# Editing a minibinder against an Hsp20/alpha crystallin family protein

The target is an Hsp20/alpha crystallin family protein from Haloglomus, or possibly one domain of it. Its site is made mostly of beta strands, together with neighbouring loops.

Target sequence: MTDPRHELELYREDDHYLVLAHIDAAPEDIDVKWVDGHLHVAAEHHHEGRTRVTHRDMTFPRAVDDGAITADYNESDDVLEIRLPIVGDRPQSRTVEVGRSE

Starting minibinder, 81 residues: MEFDKDFDKLGKELGVKLSVETSVFPYPIKNRKTGEPEEVIVYEGEFEIPFDPNNEKSIEEVLEAFYKEFSKYIKENFEKQ

Structure prediction before any mutation:
Amino acid sequence: MTDPRHELELYREDDHYLVLAHIDAAPEDIDVKWVDGHLHVAAEHHHEGRTRVTHRDMTFPRAVDDGAITADYNESDDVLEIRLPIVGDRPQSRTVEVGRSE
Amino acid sequence: MEFDKDFDKLGKELGVKLSVETSVFPYPIKNRKTGEPEEVIVYEGEFEIPFDPNNEKSIEEVLEAFYKEFSKYIKENFEKQ
């Protein structure tokens, strides 16, 4: 059985983390979720009426803009490409402008 | 080893069979522009979802429940130092 870790490549780009996962599964059998600061990647493998799931949980050292995470599957390579934008070089906090009307 | 037992217990609580080959490890990476070192913490594992012909719950619903319990488990057992 192939070690699943050999099928995972992680990179830090300038403004995002890049996850390349080699997954031998159809895109509809792949699940990508961000839950409480964790990236979950799971693939379903259906065999003889049973479902086995290979699962990865990843946490990243920089804050991720979870509303902008994208995942794209390349069927020619069987590679799932996940891009996790990093909240810029600015502090995570945001200044909220208080509008006044007088 | 003791983490393997904890994963078995978690699988039983969730109604899935977790693989004994699960692991948690640091994955070192580097910022390509600045050269600054970083680490991603990776867990990998395998589990089996029981087939239940009377179960209307989708695989997606099972996975979502699993992710929430698993994140809680990892936070309590691996991230608290």

At the start, the binder's second strand pairs with target residues T51 to T59, its second helix lies against the target's sheet, and a loop reaches target R12. Each step edits the parent, meaning the best design so far. All structures and binding outcomes described here are computational predictions, not measurements.

## Step 1: Y43I

Swapped into the parent, Y43I is predicted to impair binding. This second-strand position keeps its backbone hydrogen bond to target D57, but isoleucine no longer rests against that residue. The longer aromatic side chain may supply contact that strand pairing alone cannot, and Y43 stays.

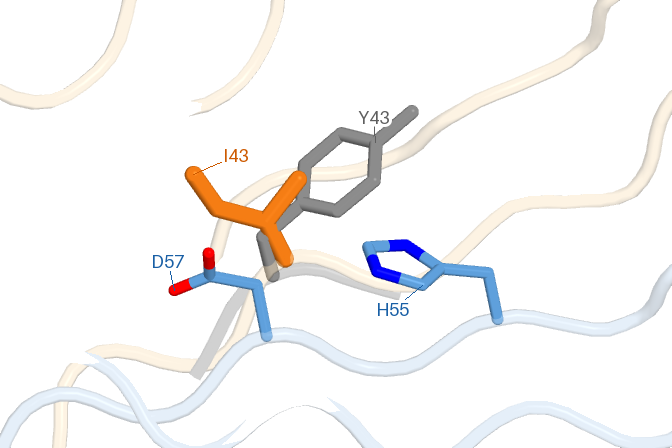
The Y43I edit near target H55 and D57, with the old side chain in gray, the new one in orange and target residues in blue. Here and below, any dashes link polar atoms that lie close in one sampled model; a bond that most other predictions lack is treated as absent in the text.

## Step 2: E79G

Grafting E79G onto the parent loosens its predicted grip on the target. Binder E79, in the terminal loop, forms a hydrogen bond with target H38, whereas glycine makes no lasting contact. Losing this bond, or gaining flexibility, may explain the result. The edit is discarded.

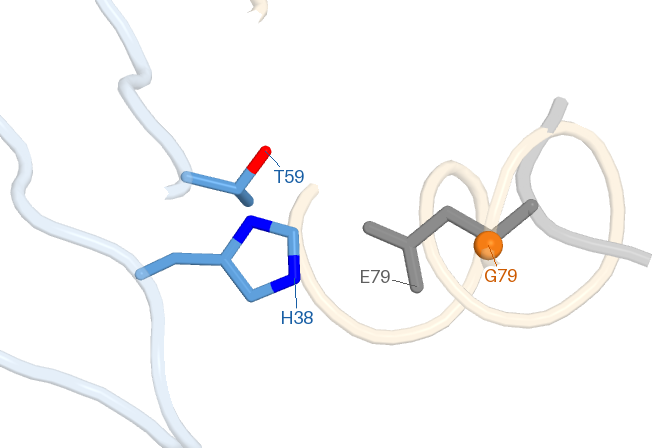
The E79G edit near target H38 and T59.

## Step 3: R32H, E38I and E46V

Here R32H, E38I and E46V lower predicted binding. The loop edits at 32 and 38 remove salt bridges to target E13 and R12, and the strand edit removes the bridge to target R52. New packing against target Y11 and R52 apparently fails to compensate, although no edit can be blamed alone. The parent stands.

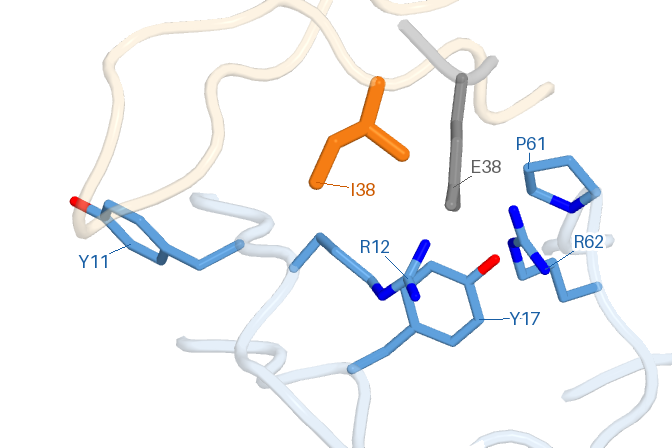
The E38I edit among target Y11, R12, Y17 and P61.

## Step 4: G45S

The G45S variant is predicted to associate with the target more readily than the parent. In the middle of the pairing strand, serine keeps the backbone hydrogen bond to target H55 and adds packing against it. Serine also suits a beta strand better than glycine, so both contact and conformation may contribute. G45S is carried forward.

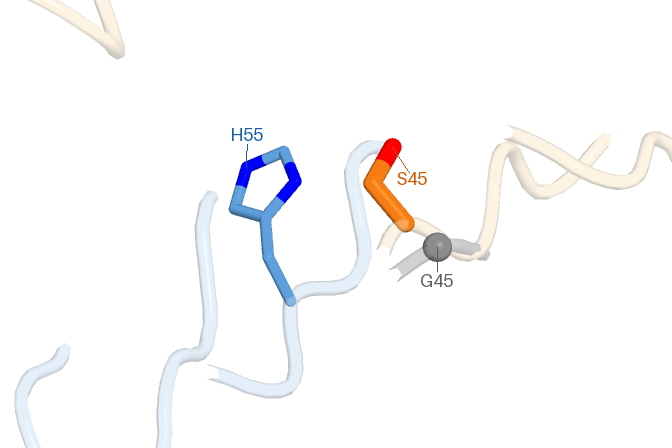
The G45S edit beside target H55.

## Step 5: I29F, I49Y and Y67D

Introduced into the parent, I29F, I49Y and Y67D severely impair modelled binding. On the helix, aspartate forms a salt bridge with target K33 but gives up the tyrosine's contacts with target D31 and A42. Binder position 49, on the strand, loses target V53, and loop position 29 loses target P61. Poorer packing is a plausible shared cause, and the edits are dropped.

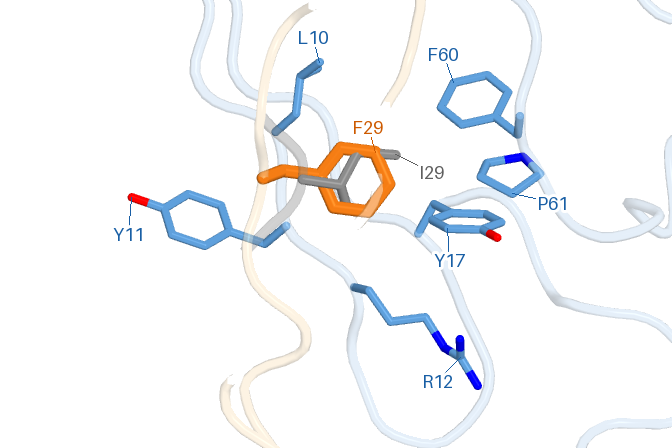
The I29F edit among target L10, R12, Y17 and P61.

## Step 6: F25W, V42E and E46K

Adding F25W, V42E and E46K weakens the parent's computed hold. Tryptophan on the first strand reaches target R5, but binder E42 places a charge against nonpolar target L8 and M58, and binder K46 forfeits the salt bridge to target R52. Either mismatch could outweigh the added contact. None is kept.

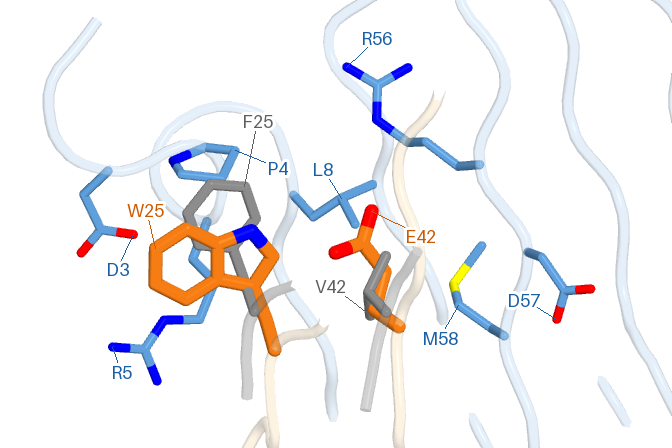
The V42E and F25W edits near target R5, L8, R56 and M58.

## Step 7: Y43Q, S45H and F47Y

Here Y43Q, S45H and F47Y lower predicted binding sharply. Each retains its backbone pairing, with target D57, H55 and V53 respectively. Binder Y47 now touches target H55, while binder F66 on the helix loses it. Crowding around this histidine is possible, but the contacts do not explain so large a loss. The parent is retained.

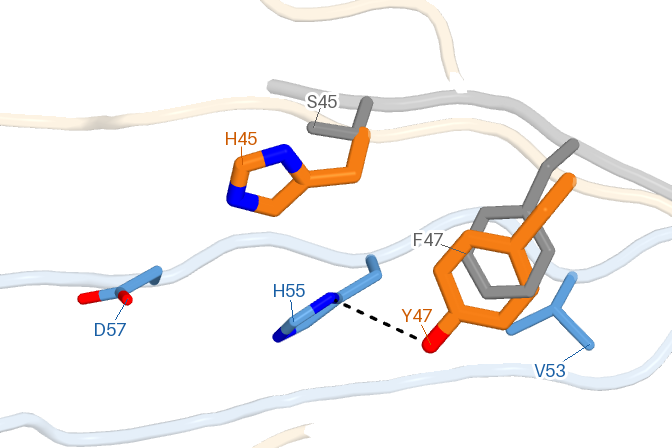
The F47Y and S45H edits along target V53, H55 and D57.

## Step 8: F25R, S45A and E46R

The variant with F25R, S45A and E46R is expected to associate less readily than the parent. Binder R25 only grazes target T2, and alanine loses the packing against target H55. Binder R46 gives up the bridge to target R52 and lies near target R56, where like charges probably repel. The combination is set aside.

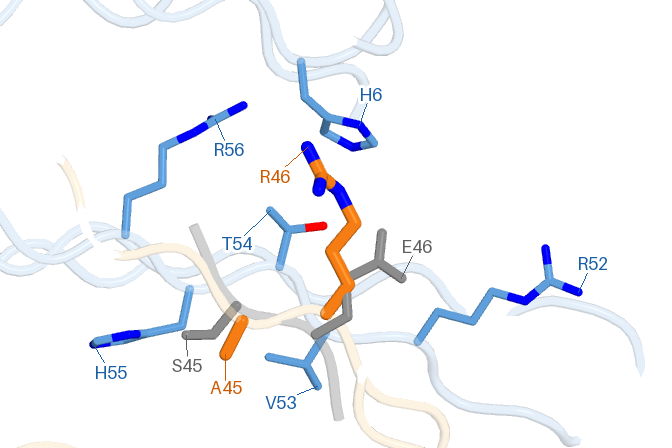
The E46R and S45A edits near target R52, T54, H55 and R56.

## Step 9: E48M, I49T and E64I

Swapped into the parent, E48M, I49T and E64I hardly alter predicted binding. Methionine trades a salt bridge with target R50 for packing along target R50 to R52, threonine loses target V53, and the helix isoleucine gains target K33. These changes may offset one another, and the parent stays.

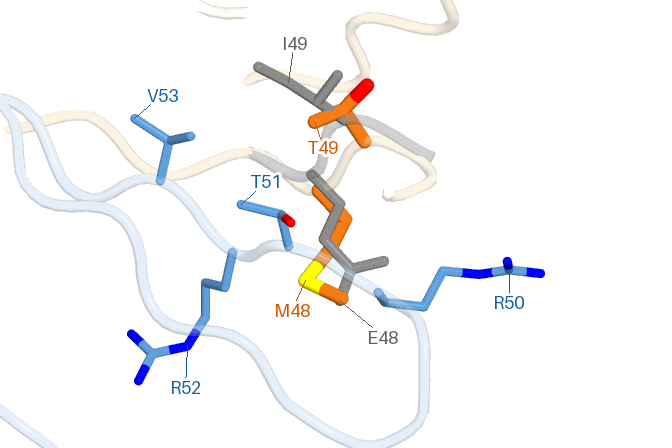
The E48M and I49T edits along target R50 to V53.

## Step 10: S45A

Grafting S45A alone onto the parent greatly loosens its predicted grip. The backbone bond to target H55 survives, but the packing against it disappears. Since alanine differs from serine only by a hydroxyl, that group appears important beside the histidine. The contacts leave unexplained why the loss is milder in step 8. Binder S45 remains.

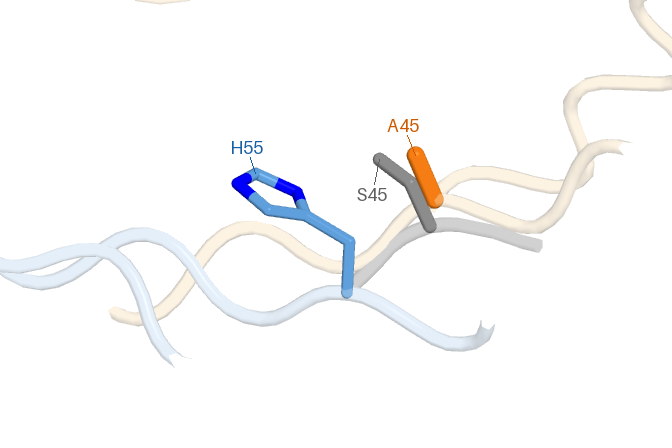
The S45A edit beside target H55.

## Step 11: S19E, Y27F and P50E

Here S19E, Y27F and P50E raise predicted binding. Binder E50, at the end of the pairing strand, gains a salt bridge to target R50. Binder F27 keeps target L8 and L10 and adds target R5, while position 19 still makes no lasting contact. Charge pairing and wider packing may both help, but their shares are unresolved. All three edits are carried forward.

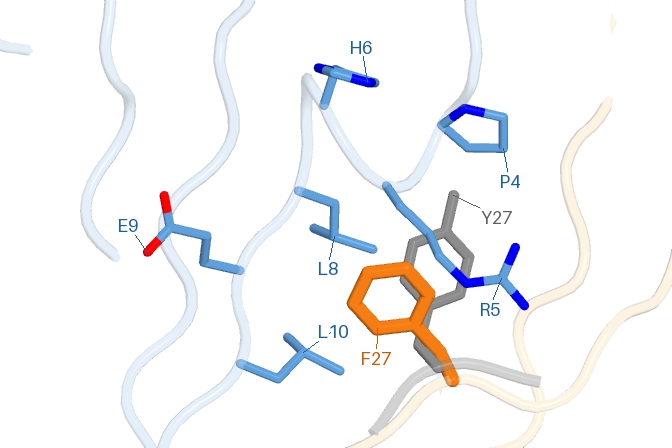
The Y27F edit near target R5, L8, E9 and L10.

## Step 12: S45P, E50K and F70K

The variant with S45P, E50K and F70K is predicted to associate far less readily than the parent. It cannot be placed reliably on the target, so any explanation rests on the parent's contacts. Proline lacks the amide hydrogen used in strand pairing, binder K50 could repel target R50, and F70K removes a ring lying against target H40, H55 and D57. The edits are rejected.

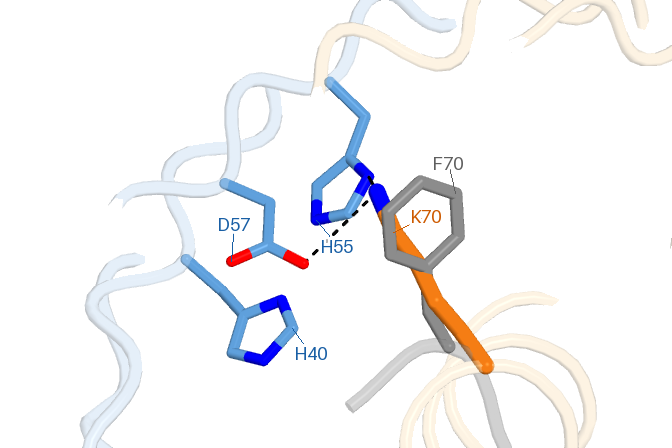
The F70K edit with target H40, H55 and D57.

## Step 13: V42I, F47L and K68D

Placed in the parent, V42I, F47L and K68D leave computed binding about the same. Isoleucine keeps target M58 and adds target R56, leucine keeps target V53, and aspartate on the helix only brushes target V35. The strand seems to tolerate these hydrophobic exchanges, but they are not adopted.

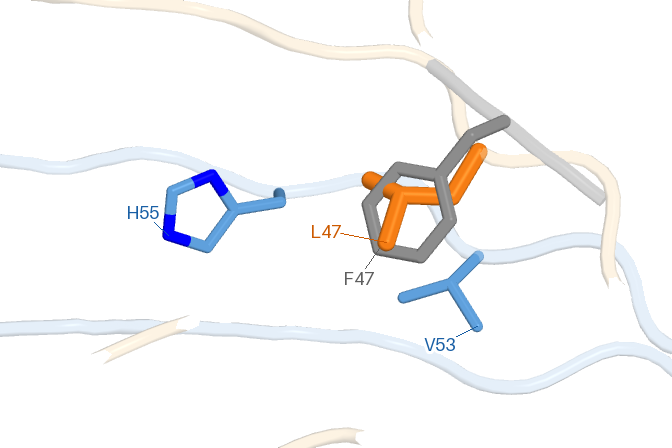
The F47L edit beside target V53 and H55.

## Step 14: F47I, E64H and I74V

Grafting F47I, E64H and I74V onto the parent leaves its modelled grip essentially unchanged. Binder I47 touches target V53 and H55. On the helix, valine preserves contact with target H38, and histidine loses only a marginal contact with target K33. Position 47 again appears not to require a ring. The parent stands.

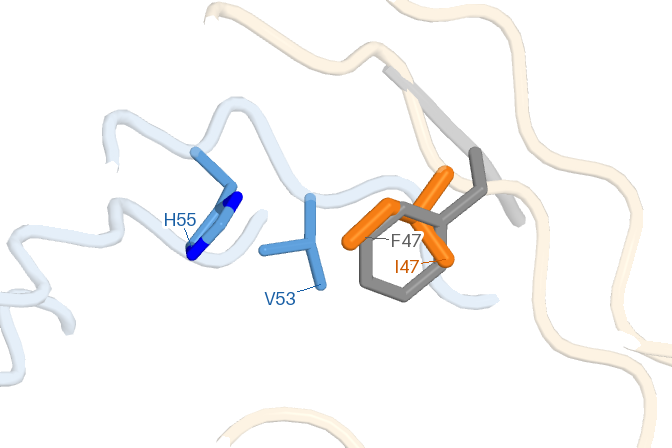
The F47I edit beside target V53 and H55.

## Step 15: R32I, E38K and I74A

Here R32I, E38K and I74A raise predicted binding. The edited residues themselves lose contacts: the loop's salt bridges from 32 to target E13 and from 38 to target R12 and R62 disappear, and alanine scarcely reaches target H38. Elsewhere, target E9 gains a salt bridge with binder K30 and packing with binder F27. The loop may settle more favourably, though the contacts do not clearly explain the gain. All three edits are carried forward.

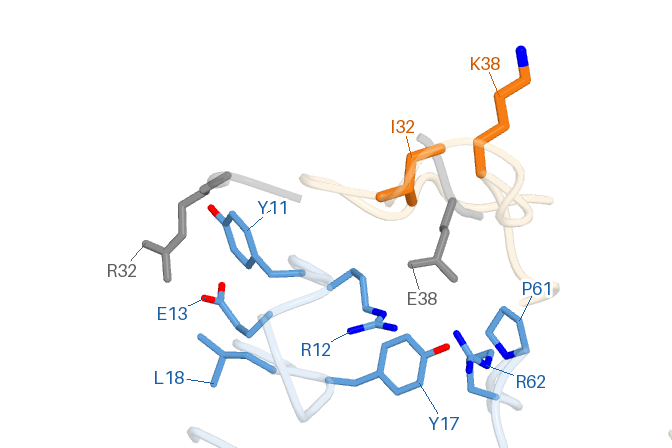
The E38K and R32I edits among target R12, E13, Y17 and R62.

## Step 16: E46D

The E46D variant is expected to associate much less readily than the parent. Aspartate keeps the salt bridge to target R52 but loses the packing against target T54, and binder S45 and I49 also lose packing. Charge alone therefore seems insufficient, with glutamate's extra methylene probably helping to seat the strand. Binder E46 stays.

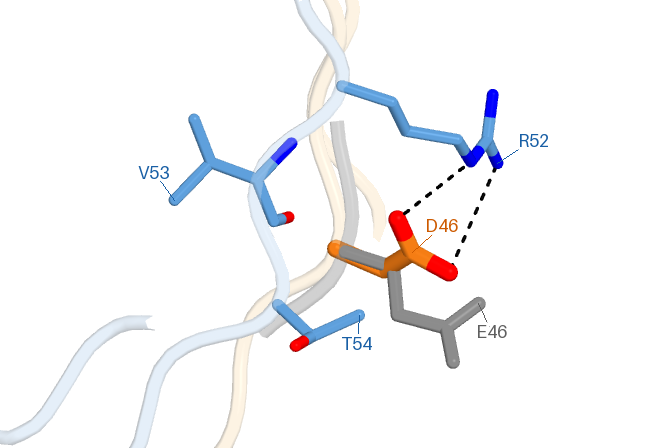
The E46D edit along target R52, V53 and T54.

## Step 17: I29L

Swapped into the parent, I29L makes little difference to predicted binding. Leucine keeps this loop position's contacts with target L10, R12 and P61 and adds target Y11 and Y17. Losses nearby, including the bridge from binder E36 to target R62, may cancel the gain. Isoleucine is retained.

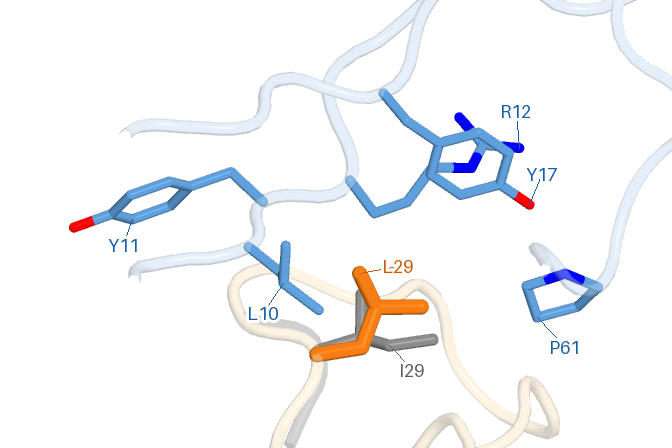
The I29L edit among target L10, Y11, R12, Y17 and P61.

## Step 18: V42A, E44V and S71Y

Adding V42A, E44V and S71Y greatly weakens the parent's predicted hold, and no dependable bound arrangement emerges. In the parent, binder V42 meets target L8 and M58, binder E44 pairs with target R56, and binder S71 hydrogen bonds to target H40 and the backbone of target V35. Lost strand contacts or a tyrosine too bulky for this helix position could be responsible. None is kept.

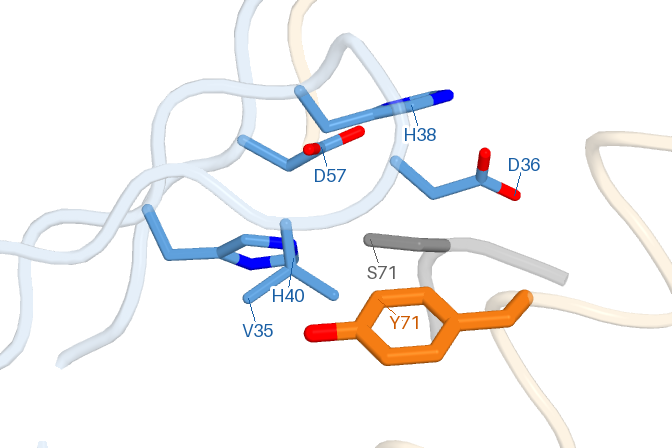
The S71Y edit with target V35, H38 and H40.

## Step 19: E48P, I49A and F70W

Here E48P, I49A and F70W lower computed binding steeply. Tryptophan keeps the same target neighbours as phenylalanine, but proline loses the salt bridge to target R50 and alanine loses target V53. The side chain of binder S45 also loses a hydrogen bond to target H55. A disturbed strand is plausible, although the larger ring may contribute. The edits are discarded.

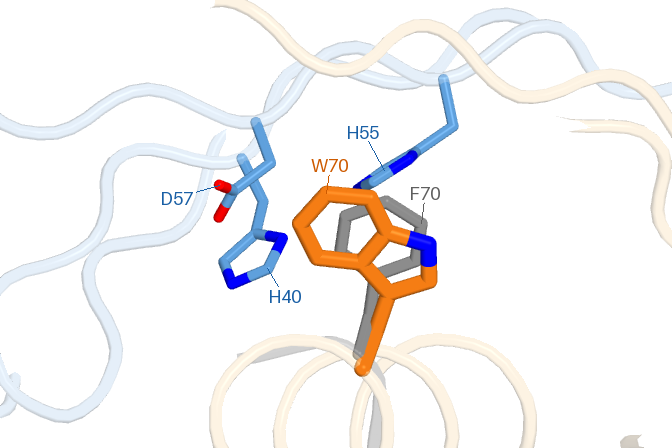
The F70W edit beside target H40, H55 and D57.

## The design with S19E, Y27F, R32I, E38K, G45S, P50E and I74A

The best design overall comes from step 15 and includes the edits of steps 4 and 11. It is predicted to bind far better than the start, with a confidently modelled interface.

Final sequence: MEFDKDFDKLGKELGVKLEVETSVFPFPIKNIKTGEPKEVIVYESEFEIEFDPNNEKSIEEVLEAFYKEFSKYAKENFEKQ

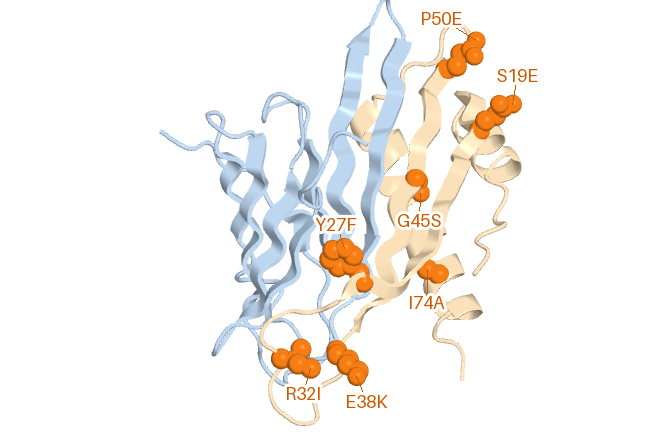
The final complex, with the target in pale blue, the binder in pale orange and side chains that differ from the start as orange spheres.

The predictions favour a binder strand whose positions 43, 45, 47 and 49 pair with target D57, H55, V53 and T51. Single edits support tyrosine at 43, the small hydroxyl-bearing serine at 45 and glutamate at 46, as well as glutamate over glycine at 79. Acidic binder residues at 44, 46 and 48 complement target R56, R52 and R50, while hydrophobic residues at 27, 29, 42 and 47 allow some variation.

On the binder's helix, the favoured design keeps aromatic F66, Y67 and F70 around target H55 and a small polar S71 beside target H40, although this evidence comes from contacts and combined edits. The loop's original salt bridges at 32 and 38 appear dispensable in some combinations. The predictions argue most clearly against alanine at 45 and aspartate at 46. Less directly, they discourage proline within the paired segment, positive charge at 46, bulk at 45 or 71, and charged replacements for the rings at 67 and 70.